# Shaping a nanobody against a DUF3630 protein

The surface this nanobody covers is a helix bearing two acidic side chains, small alanines and a tryptophan, together with neighbouring strands and loops. It belongs to the target, a DUF3630 domain-containing protein from Aeromonadales. Every complex described here is a computed model, and every binding outcome is a prediction drawn from such models, not a measurement.

Target sequence: MTMTPLKSQPPLTLDRFPDWANELAQALELTVLEREQGADYHQWLVDFEGSRLLLCFQHYADCAWLQPMSGQDEDVAAWLTAQWNRR

Starting nanobody: EVQLVESGGGVVQPGGSLRLSCAASGFTVSSYGMAWYRQAAGIERELIASITIKGIGLYVDSVKGRFTISRDNSENTMYLQMNSLRAEDTGLYYCARLNSSTYTFAYWGQGTLVTVSS

Structure prediction before any mutation:
């Protein structure tokens, strides 16, 4: 994985992701636009001040991250990840 | 080779102003998100401001309203305008550029010292 993981305590699971993700979205002032879940993943489309990102979880990696929707959103992803991880 | 050189630090009284510069080489400042960090003695570097590739300034609460990040593409330089300086703003100030491989800010310069004291 090339992206920096979002910190979580305790470690995330598929079942705990939605509550954790709602807390993260509230803390970072993200708007949740869409939620997608499969058998072993979550992928939420979120908006930060006009920048679209995917808040992703993969069960087999036990980690979550913010995936920018375009290269022009990479800096927003970096900023948000740093704000969350310093908590 | 990506290089960043900070300048503009100095000694100022509380309430004073300074403008820091970050001269970039090896890349175009308008092509990457960039950031300012500061480091007080004995403390880890703190991300305080970022300018996105779209030109949007982002700030932590402790500097919002007092600091303004900007860039001048013709001089290939990023700036941090610091107003209403306080003693707690004292520290080494570093600029950084987005590392697109890791989605983190990196490529630190040597830093420029800002001292706010009476």
């Amino acid at each position: 994985m090339t992206m920096t993981p979002l910190k979580s305590q305790p470690p995330l699971t598929l079942d705990r992701f939605p509550d954790w993700a709602n807390e993260l979205a509230q803390a970072l002032e993200l708007t949740v636009l869409e939620r997608e879940q499969g058998a072993d993943y979550h992928q939420w489309l979120v908006d930060f001040e006009g920048s679209r990102l995917l808040l992703c979880f993969q069960h087999y990696a036990d980690c979550a991250w913010l995936q920018p929707m375009s290269g022009q959103d990479e800096d927003v992803a970096a900023w948000l990840t740093a704000q969350w991880n310093r908590r | 080779e990506v290089q960043l050189v900070e300048s503009g630090g100095g000694v100022v009284q509380p309430g004073g102003s300074l403008r820091l510069s970050c001269a970039a080489s090896g890349f175009t400042v308008s092509s990457y998100g960039m950031a300012w960090y500061r480091q007080a003695a004995g403390i880890e570097r703190e991300l305080i401001a970022s300018i996105t590739i779209k030109g949007i300034g982002l700030y932590v609460d402790s500097v919002k309203g007092r600091f303004t990040i900007s860039r001048d593409n013709s001089e290939n330089t990023m700036y941090l305008q610091m107003n209403s300086l306080r003693a707690e703003d004292t520290g080494l100030y570093y600029c950084a550029r987005l590392n697109s491989s890791t989605y983190t800010f990196a490529y630190w310069g040597q830093g420029t010292l800002v001292t706010v004291s009476s």

Numbering runs sequentially along each chain and follows no antibody scheme. Every replacement is made in the binder, on the best design so far, called the current lead. At first this is the starting nanobody.

## CDR2 and CDR3 around the target helix

What does I53F do in CDR2, where the isoleucine rests against target Q72 and makes a backbone hydrogen bond to target D75?

It is predicted to be very damaging. The model finds no reliable pose, so the cause is uncertain, but a rigid aromatic ring may fit poorly beside that hydrogen bond.

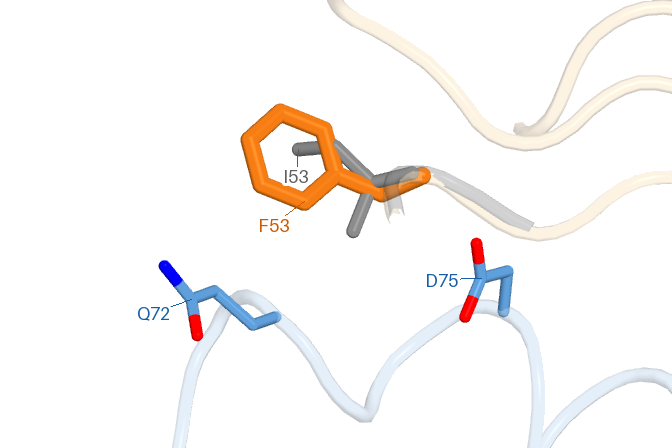
I53F beside target Q72 and D75, with the old side chain gray, the new one orange and target residues blue. Dashes in these pictures mark polar contacts in a single prediction; the text goes by what most predictions agree on, which may be fewer bonds.

How does I53V/L58D fare, shortening the side chain on target Q72 and replacing the leucine that lies against target F48 and W79?

This design ranks far lower, with no dependable placement. Putting a charge against two aromatic rings is plausibly costly, though the valine may share the blame.

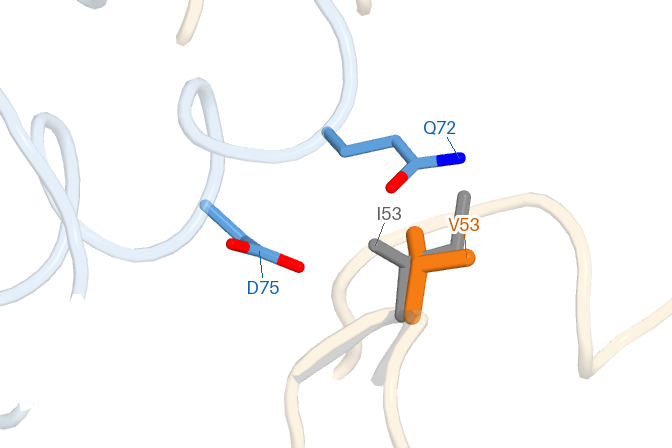
I53V, laid onto the earlier pose, with target Q72 and D75.

What comes of L58K/F105N, which alters that same leucine and the CDR3 phenylalanine covering target A78?

By the model, the pair is much less likely to bind, and its contacts are unresolved. Both replacements put polar groups at hydrophobic contacts, so either could be responsible.

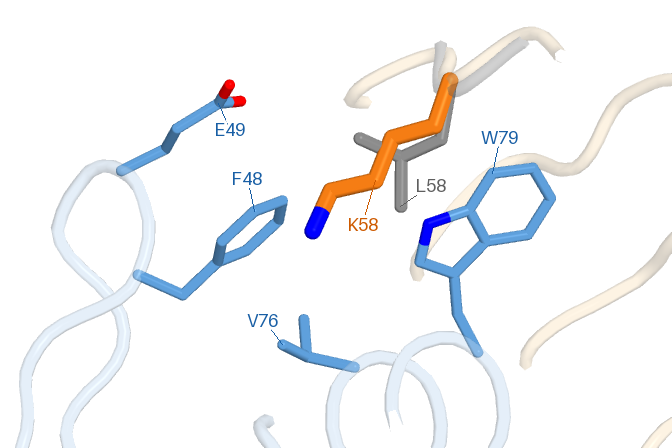
L58K, superimposed on the earlier pose, with target F48, E49, V76 and W79.

Does T104S matter, given that this CDR3 threonine only grazes target T4 and A78?

The design ranks far lower and lacks a convincing pose. Such faint contacts do not explain so large an effect from one methyl group. Perhaps the branched threonine helps to shape the loop.

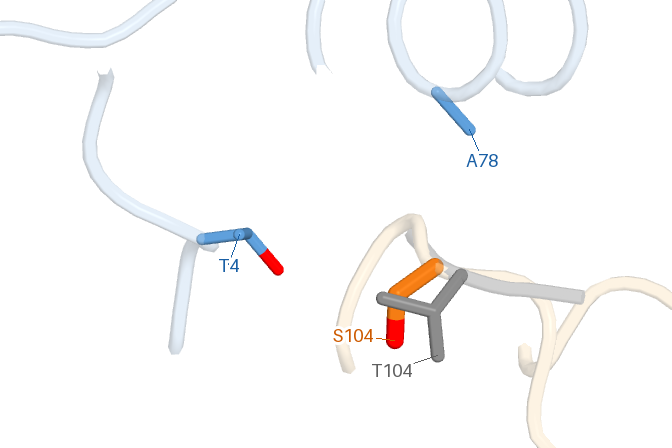
T104S with target T4 and A78.

What about L58I/T102I, changing the leucine on target F48 and W79 and a CDR3 threonine that brushes target T2, M3 and T4?

Together they are predicted to be strongly damaging, and no clear binding mode emerges. Isoleucine keeps position 58 hydrophobic but branches closer to the backbone, while at 102 it removes a hydroxyl. The two effects cannot be separated.

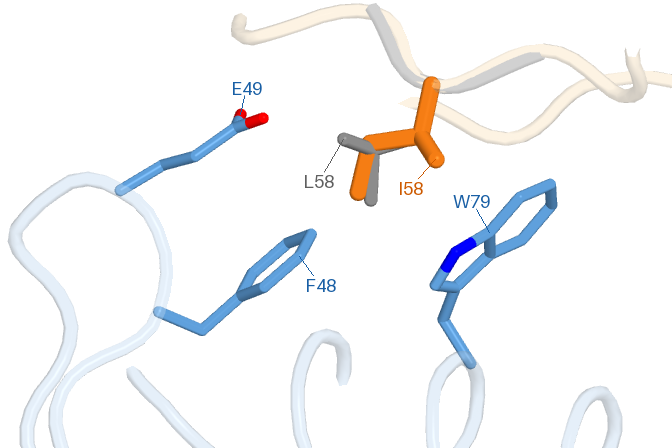
L58I, placed on the earlier pose, with target F48, E49 and W79.

How does T52N affect CDR2, where the threonine sits against target D75?

Binding becomes much less likely, by the model, which cannot place the variant with confidence. Asparagine can donate hydrogen bonds to an aspartate, but threonine's compact shape may matter more here.

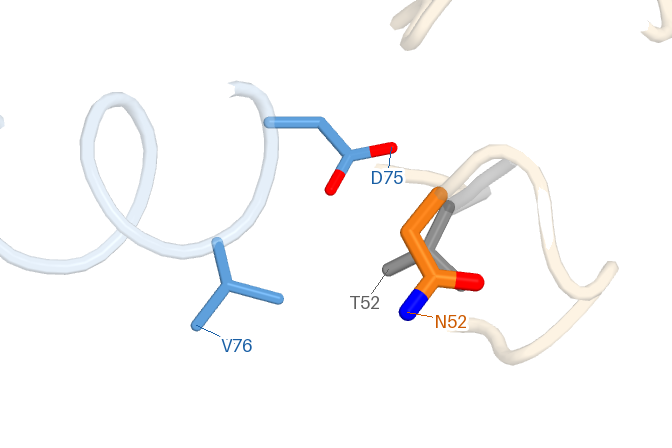
T52N, laid onto the earlier pose, with target D75 and V76.

What happens with L98G, at the CDR3 leucine that leans on target E74 and D75?

It ranks far below the current lead, without a trustworthy pose. Glycine removes the side chain and loosens the backbone, so it probably costs both packing and loop order.

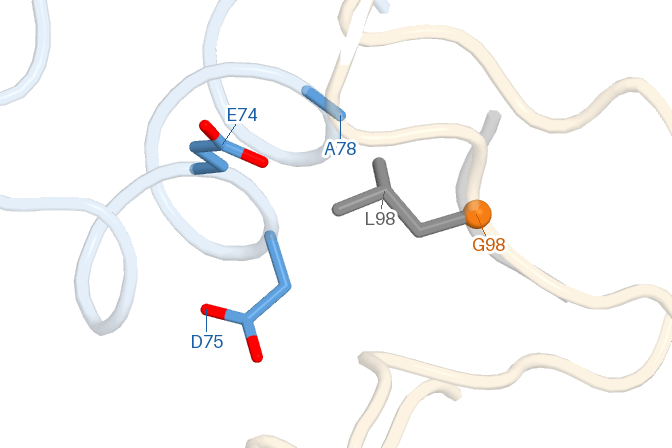
L98G, overlaid on the earlier pose, with target E74, D75 and A78.

What does L58K do alone, at the leucine touching target F48 and W79?

It ranks lower, though less drastically than L58K/F105N, which suggests that F105N adds harm of its own. The pose is uncertain. Lysine's carbon chain may partly imitate leucine, while its charged tip suits the aromatic patch poorly.

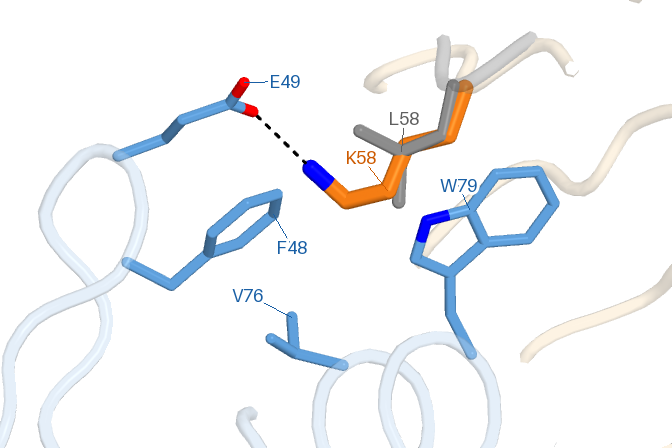
L58K with target F48, E49, V76 and W79.

How does F105Y fare, adding a hydroxyl to the ring that covers target A78?

The replacement is predicted to be highly damaging, and no new contacts can be assigned. The hydroxyl may crowd the helix, or be shut away from water without a hydrogen-bond partner.

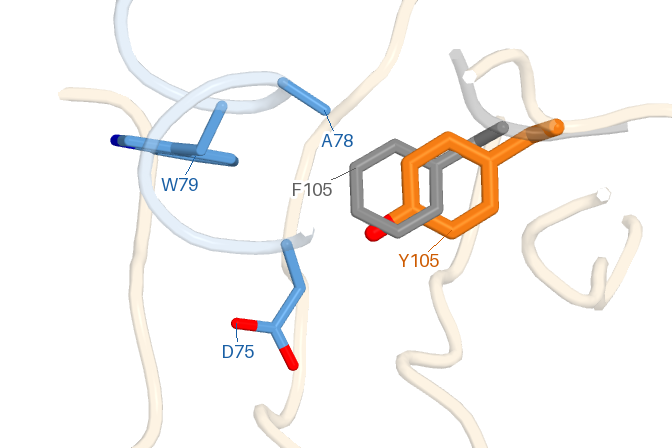
F105Y with target D75, A78 and W79.

And F105I, which exchanges that ring on target A78 for a branched aliphatic side chain?

This design is far less likely to bind, by the model, and has no settled pose. Taken with the tyrosine result, it suggests that the site favors a side chain that is both flat and nonpolar.

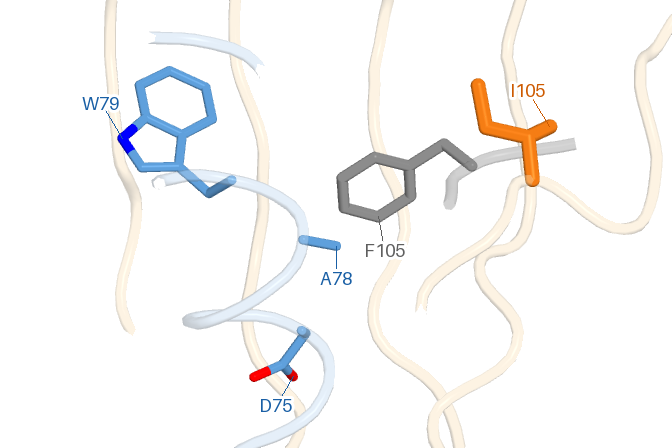
F105I, set on the earlier pose, with target D75, A78 and W79.

## The acidic start of the helix and the loop before it

What follows from G33I/T52L, when the CDR1 glycine lightly meets target D75 and the threonine presses against it?

The design ranks much lower and cannot be positioned reliably. Two larger hydrophobic groups could crowd the aspartate and deprive it of water, although neither replacement is tested alone.

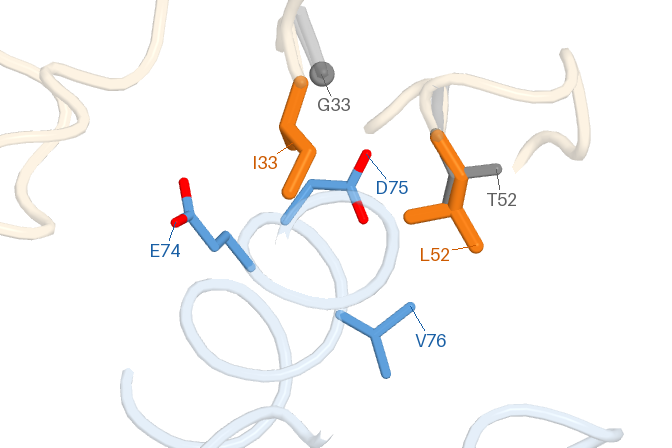
T52L and G33I, laid onto the earlier pose, with target E74, D75 and V76.

What is the effect of Y103K, at the CDR3 tyrosine that contacts target M3, P68 and E74?

It is predicted to be severely damaging, leaving the pose undetermined. Lysine could in principle pair with target E74, but it probably cannot stand in for a broad ring that touches three separate parts of the target.

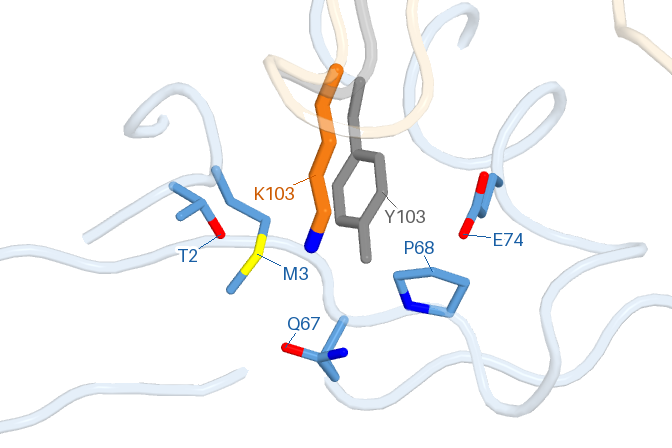
Y103K, superimposed on the earlier pose, with target T2, M3, Q67, P68 and E74.

How does L98F turn out, enlarging the leucine against target E74 and D75?

By the model, binding is much less likely, and no credible arrangement appears. Since both glycine and phenylalanine do badly, this position seems to need an intermediate size.

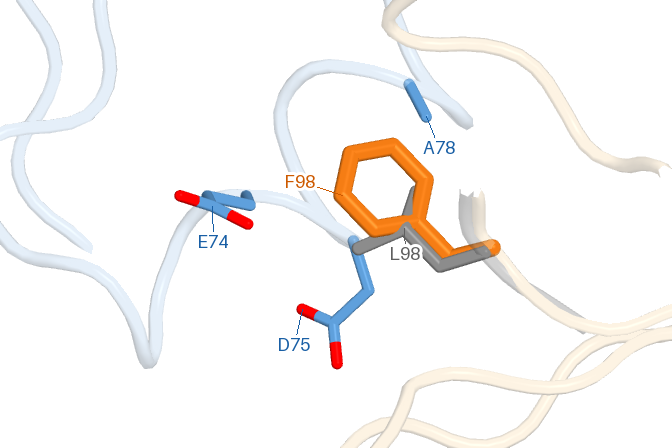
L98F, placed on the earlier pose, with target E74, D75 and A78.

What about K54T, at the CDR2 lysine that forms a salt bridge with target D73?

It ranks far lower, so the starting nanobody is still the current lead. There is no firm pose to inspect, but a short, neutral threonine cannot make that salt bridge, which is the likely loss.

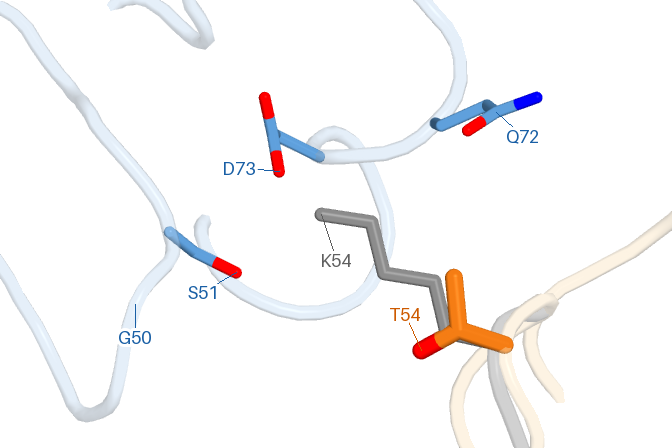
K54T, overlaid on the earlier pose, with target G50, S51, Q72 and D73.

## The polar rim of the interface

What does S101E do, at a CDR3 serine that just skims target T2?

It is predicted to be advantageous, and this design becomes the current lead. The glutamate also only skims target T2, so direct contacts do not explain the gain. An effect on loop shape or longer-range electrostatics is possible.

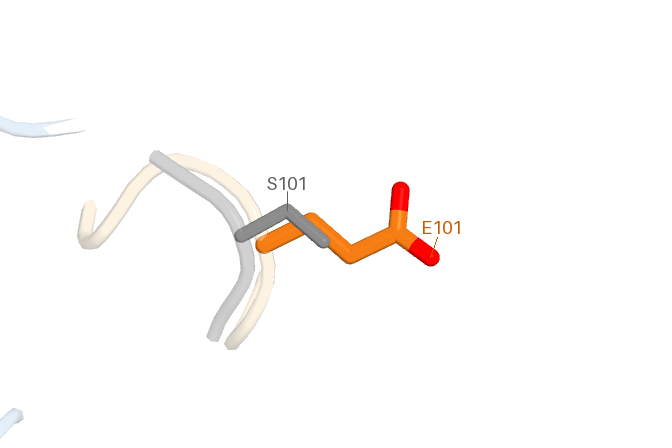
S101E, with no target residue close enough to be drawn.

With E101 carried forward, how does T52K/S100K fare, replacing the threonine on target D75 and a CDR3 serine that now lightly touches target E74?

It ranks far below the current lead and gives no reliable pose. Placing positive charges near acidic residues is evidently not enough. Every design that enlarges position 52 does badly, so crowding there is a reasonable suspicion, though this pair does not isolate it.

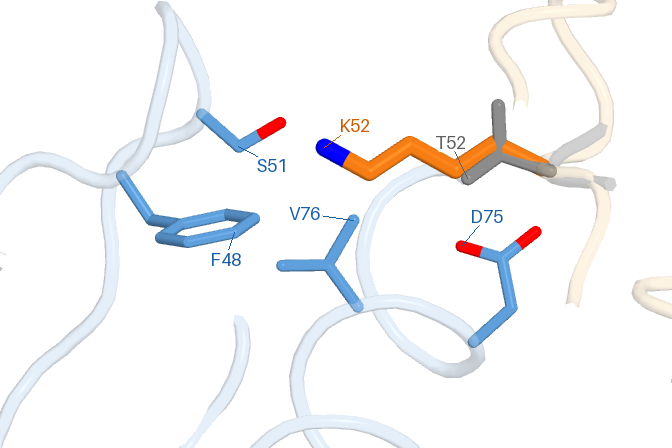
T52K, laid onto the earlier pose, with target F48, S51, D75 and V76.

What happens with E101N, when the binder's glutamate has only a glancing contact with target T2?

The design is much less likely to bind, by the model, and its placement is unclear. That slight contact offers no explanation. Glutamate outranks both serine and asparagine here, which hints that its charge or length is useful.

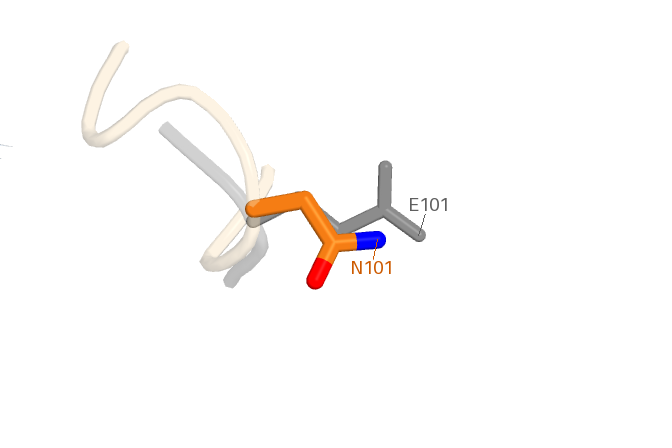
E101N, set on the earlier pose, with no target residue near enough to be drawn.

What comes of K54R/I56K in CDR2, where the lysine pairs with target D73 and the isoleucine has no steady target contact?

The pair ranks higher, and both replacements join E101 in the current lead. R54 keeps the salt bridge to target D73. K56 gains a salt bridge to target E49 and a hydrogen bond to its backbone, while the binder's Y103 gains a hydrogen bond to target Q67. Turning an idle hydrophobic side chain into a partner for an acid plausibly helps, but neither replacement can be credited alone.

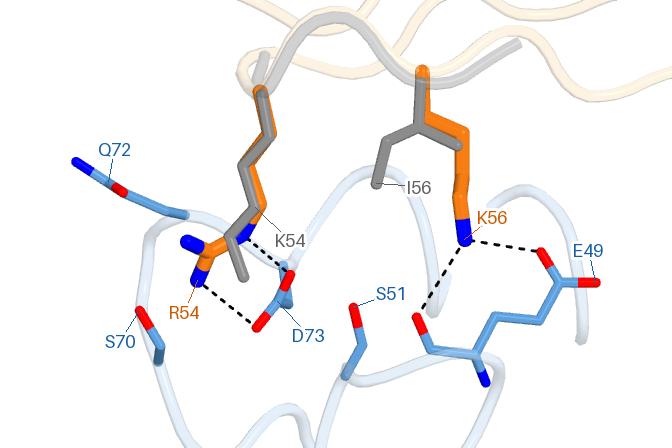
K54R and I56K with target E49, S51, S70, Q72 and D73.

What does S100K do alone, at a serine that hydrogen-bonds to target E74 in the current lead?

It is predicted to be tolerated, ranking about the same, and is not carried forward. The lysine lies against target E74, apparently trading a hydrogen bond for packing of similar worth. This points toward T52K as the problem in T52K/S100K, although that pair is built on a different lead.

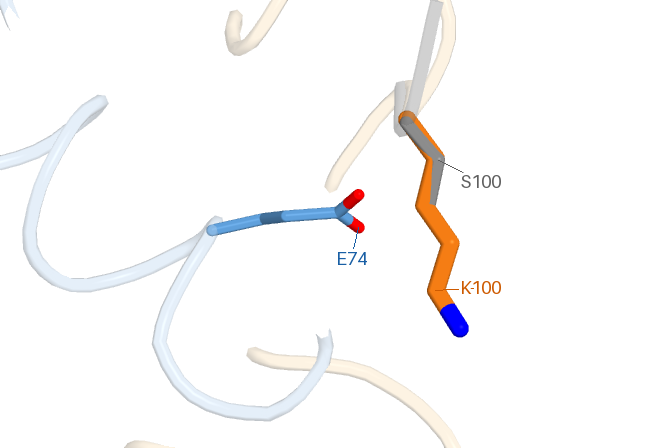
S100K with target E74.

## The interface as a whole

The best design is S101E/K54R/I56K, which ranks far higher than the starting nanobody.

Final sequence: EVQLVESGGGVVQPGGSLRLSCAASGFTVSSYGMAWYRQAAGIERELIASITIRGKGLYVDSVKGRFTISRDNSENTMYLQMNSLRAEDTGLYYCARLNSETYTFAYWGQGTLVTVSS

Its interface is predicted with moderate confidence. The binder's framework also takes part: E46 forms a salt bridge with target R86, and V60 rests against that arginine, whereas in the starting model it meets target W79.

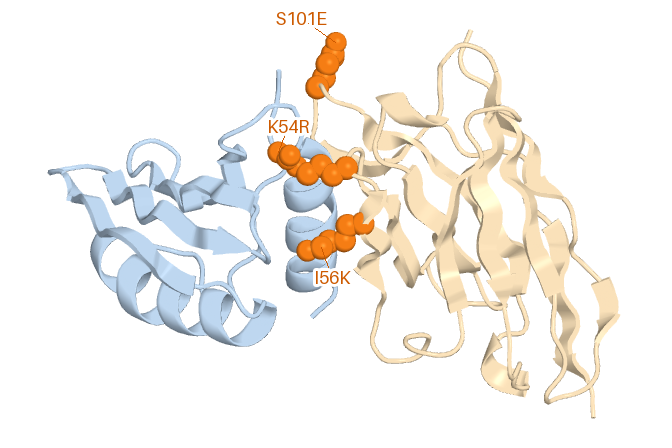
The whole final complex, with the target pale blue, the binder pale orange and side chains that differ from the start as orange spheres.

What does this target want from a binder?

The predictions favor a closely fitted, largely hydrophobic centre. The binder's L47, S50 and L58 cover target W79, with L58 also reaching target F48. Phenylalanine is preferred at 105 over target A78, a medium-sized leucine at 98 against target E74 and D75, and tyrosine at 103 across target M3, Q67, P68 and E74. Beside target D75, they favor a compact threonine at 52 and an isoleucine at 53 with its backbone hydrogen bond.

Around that centre, they favor long, positive side chains at binder positions 54 and 56, facing target D73 and E49. Glutamate at 101 and threonine at 104 are also preferred, for reasons the contacts do not reveal, while position 100 accepts serine or lysine. The predictions argue against charge at 58, extra bulk at 52 or 53, a much smaller or larger residue at 98, changes to the rings at 103 and 105, and loss of the positive charge at 54.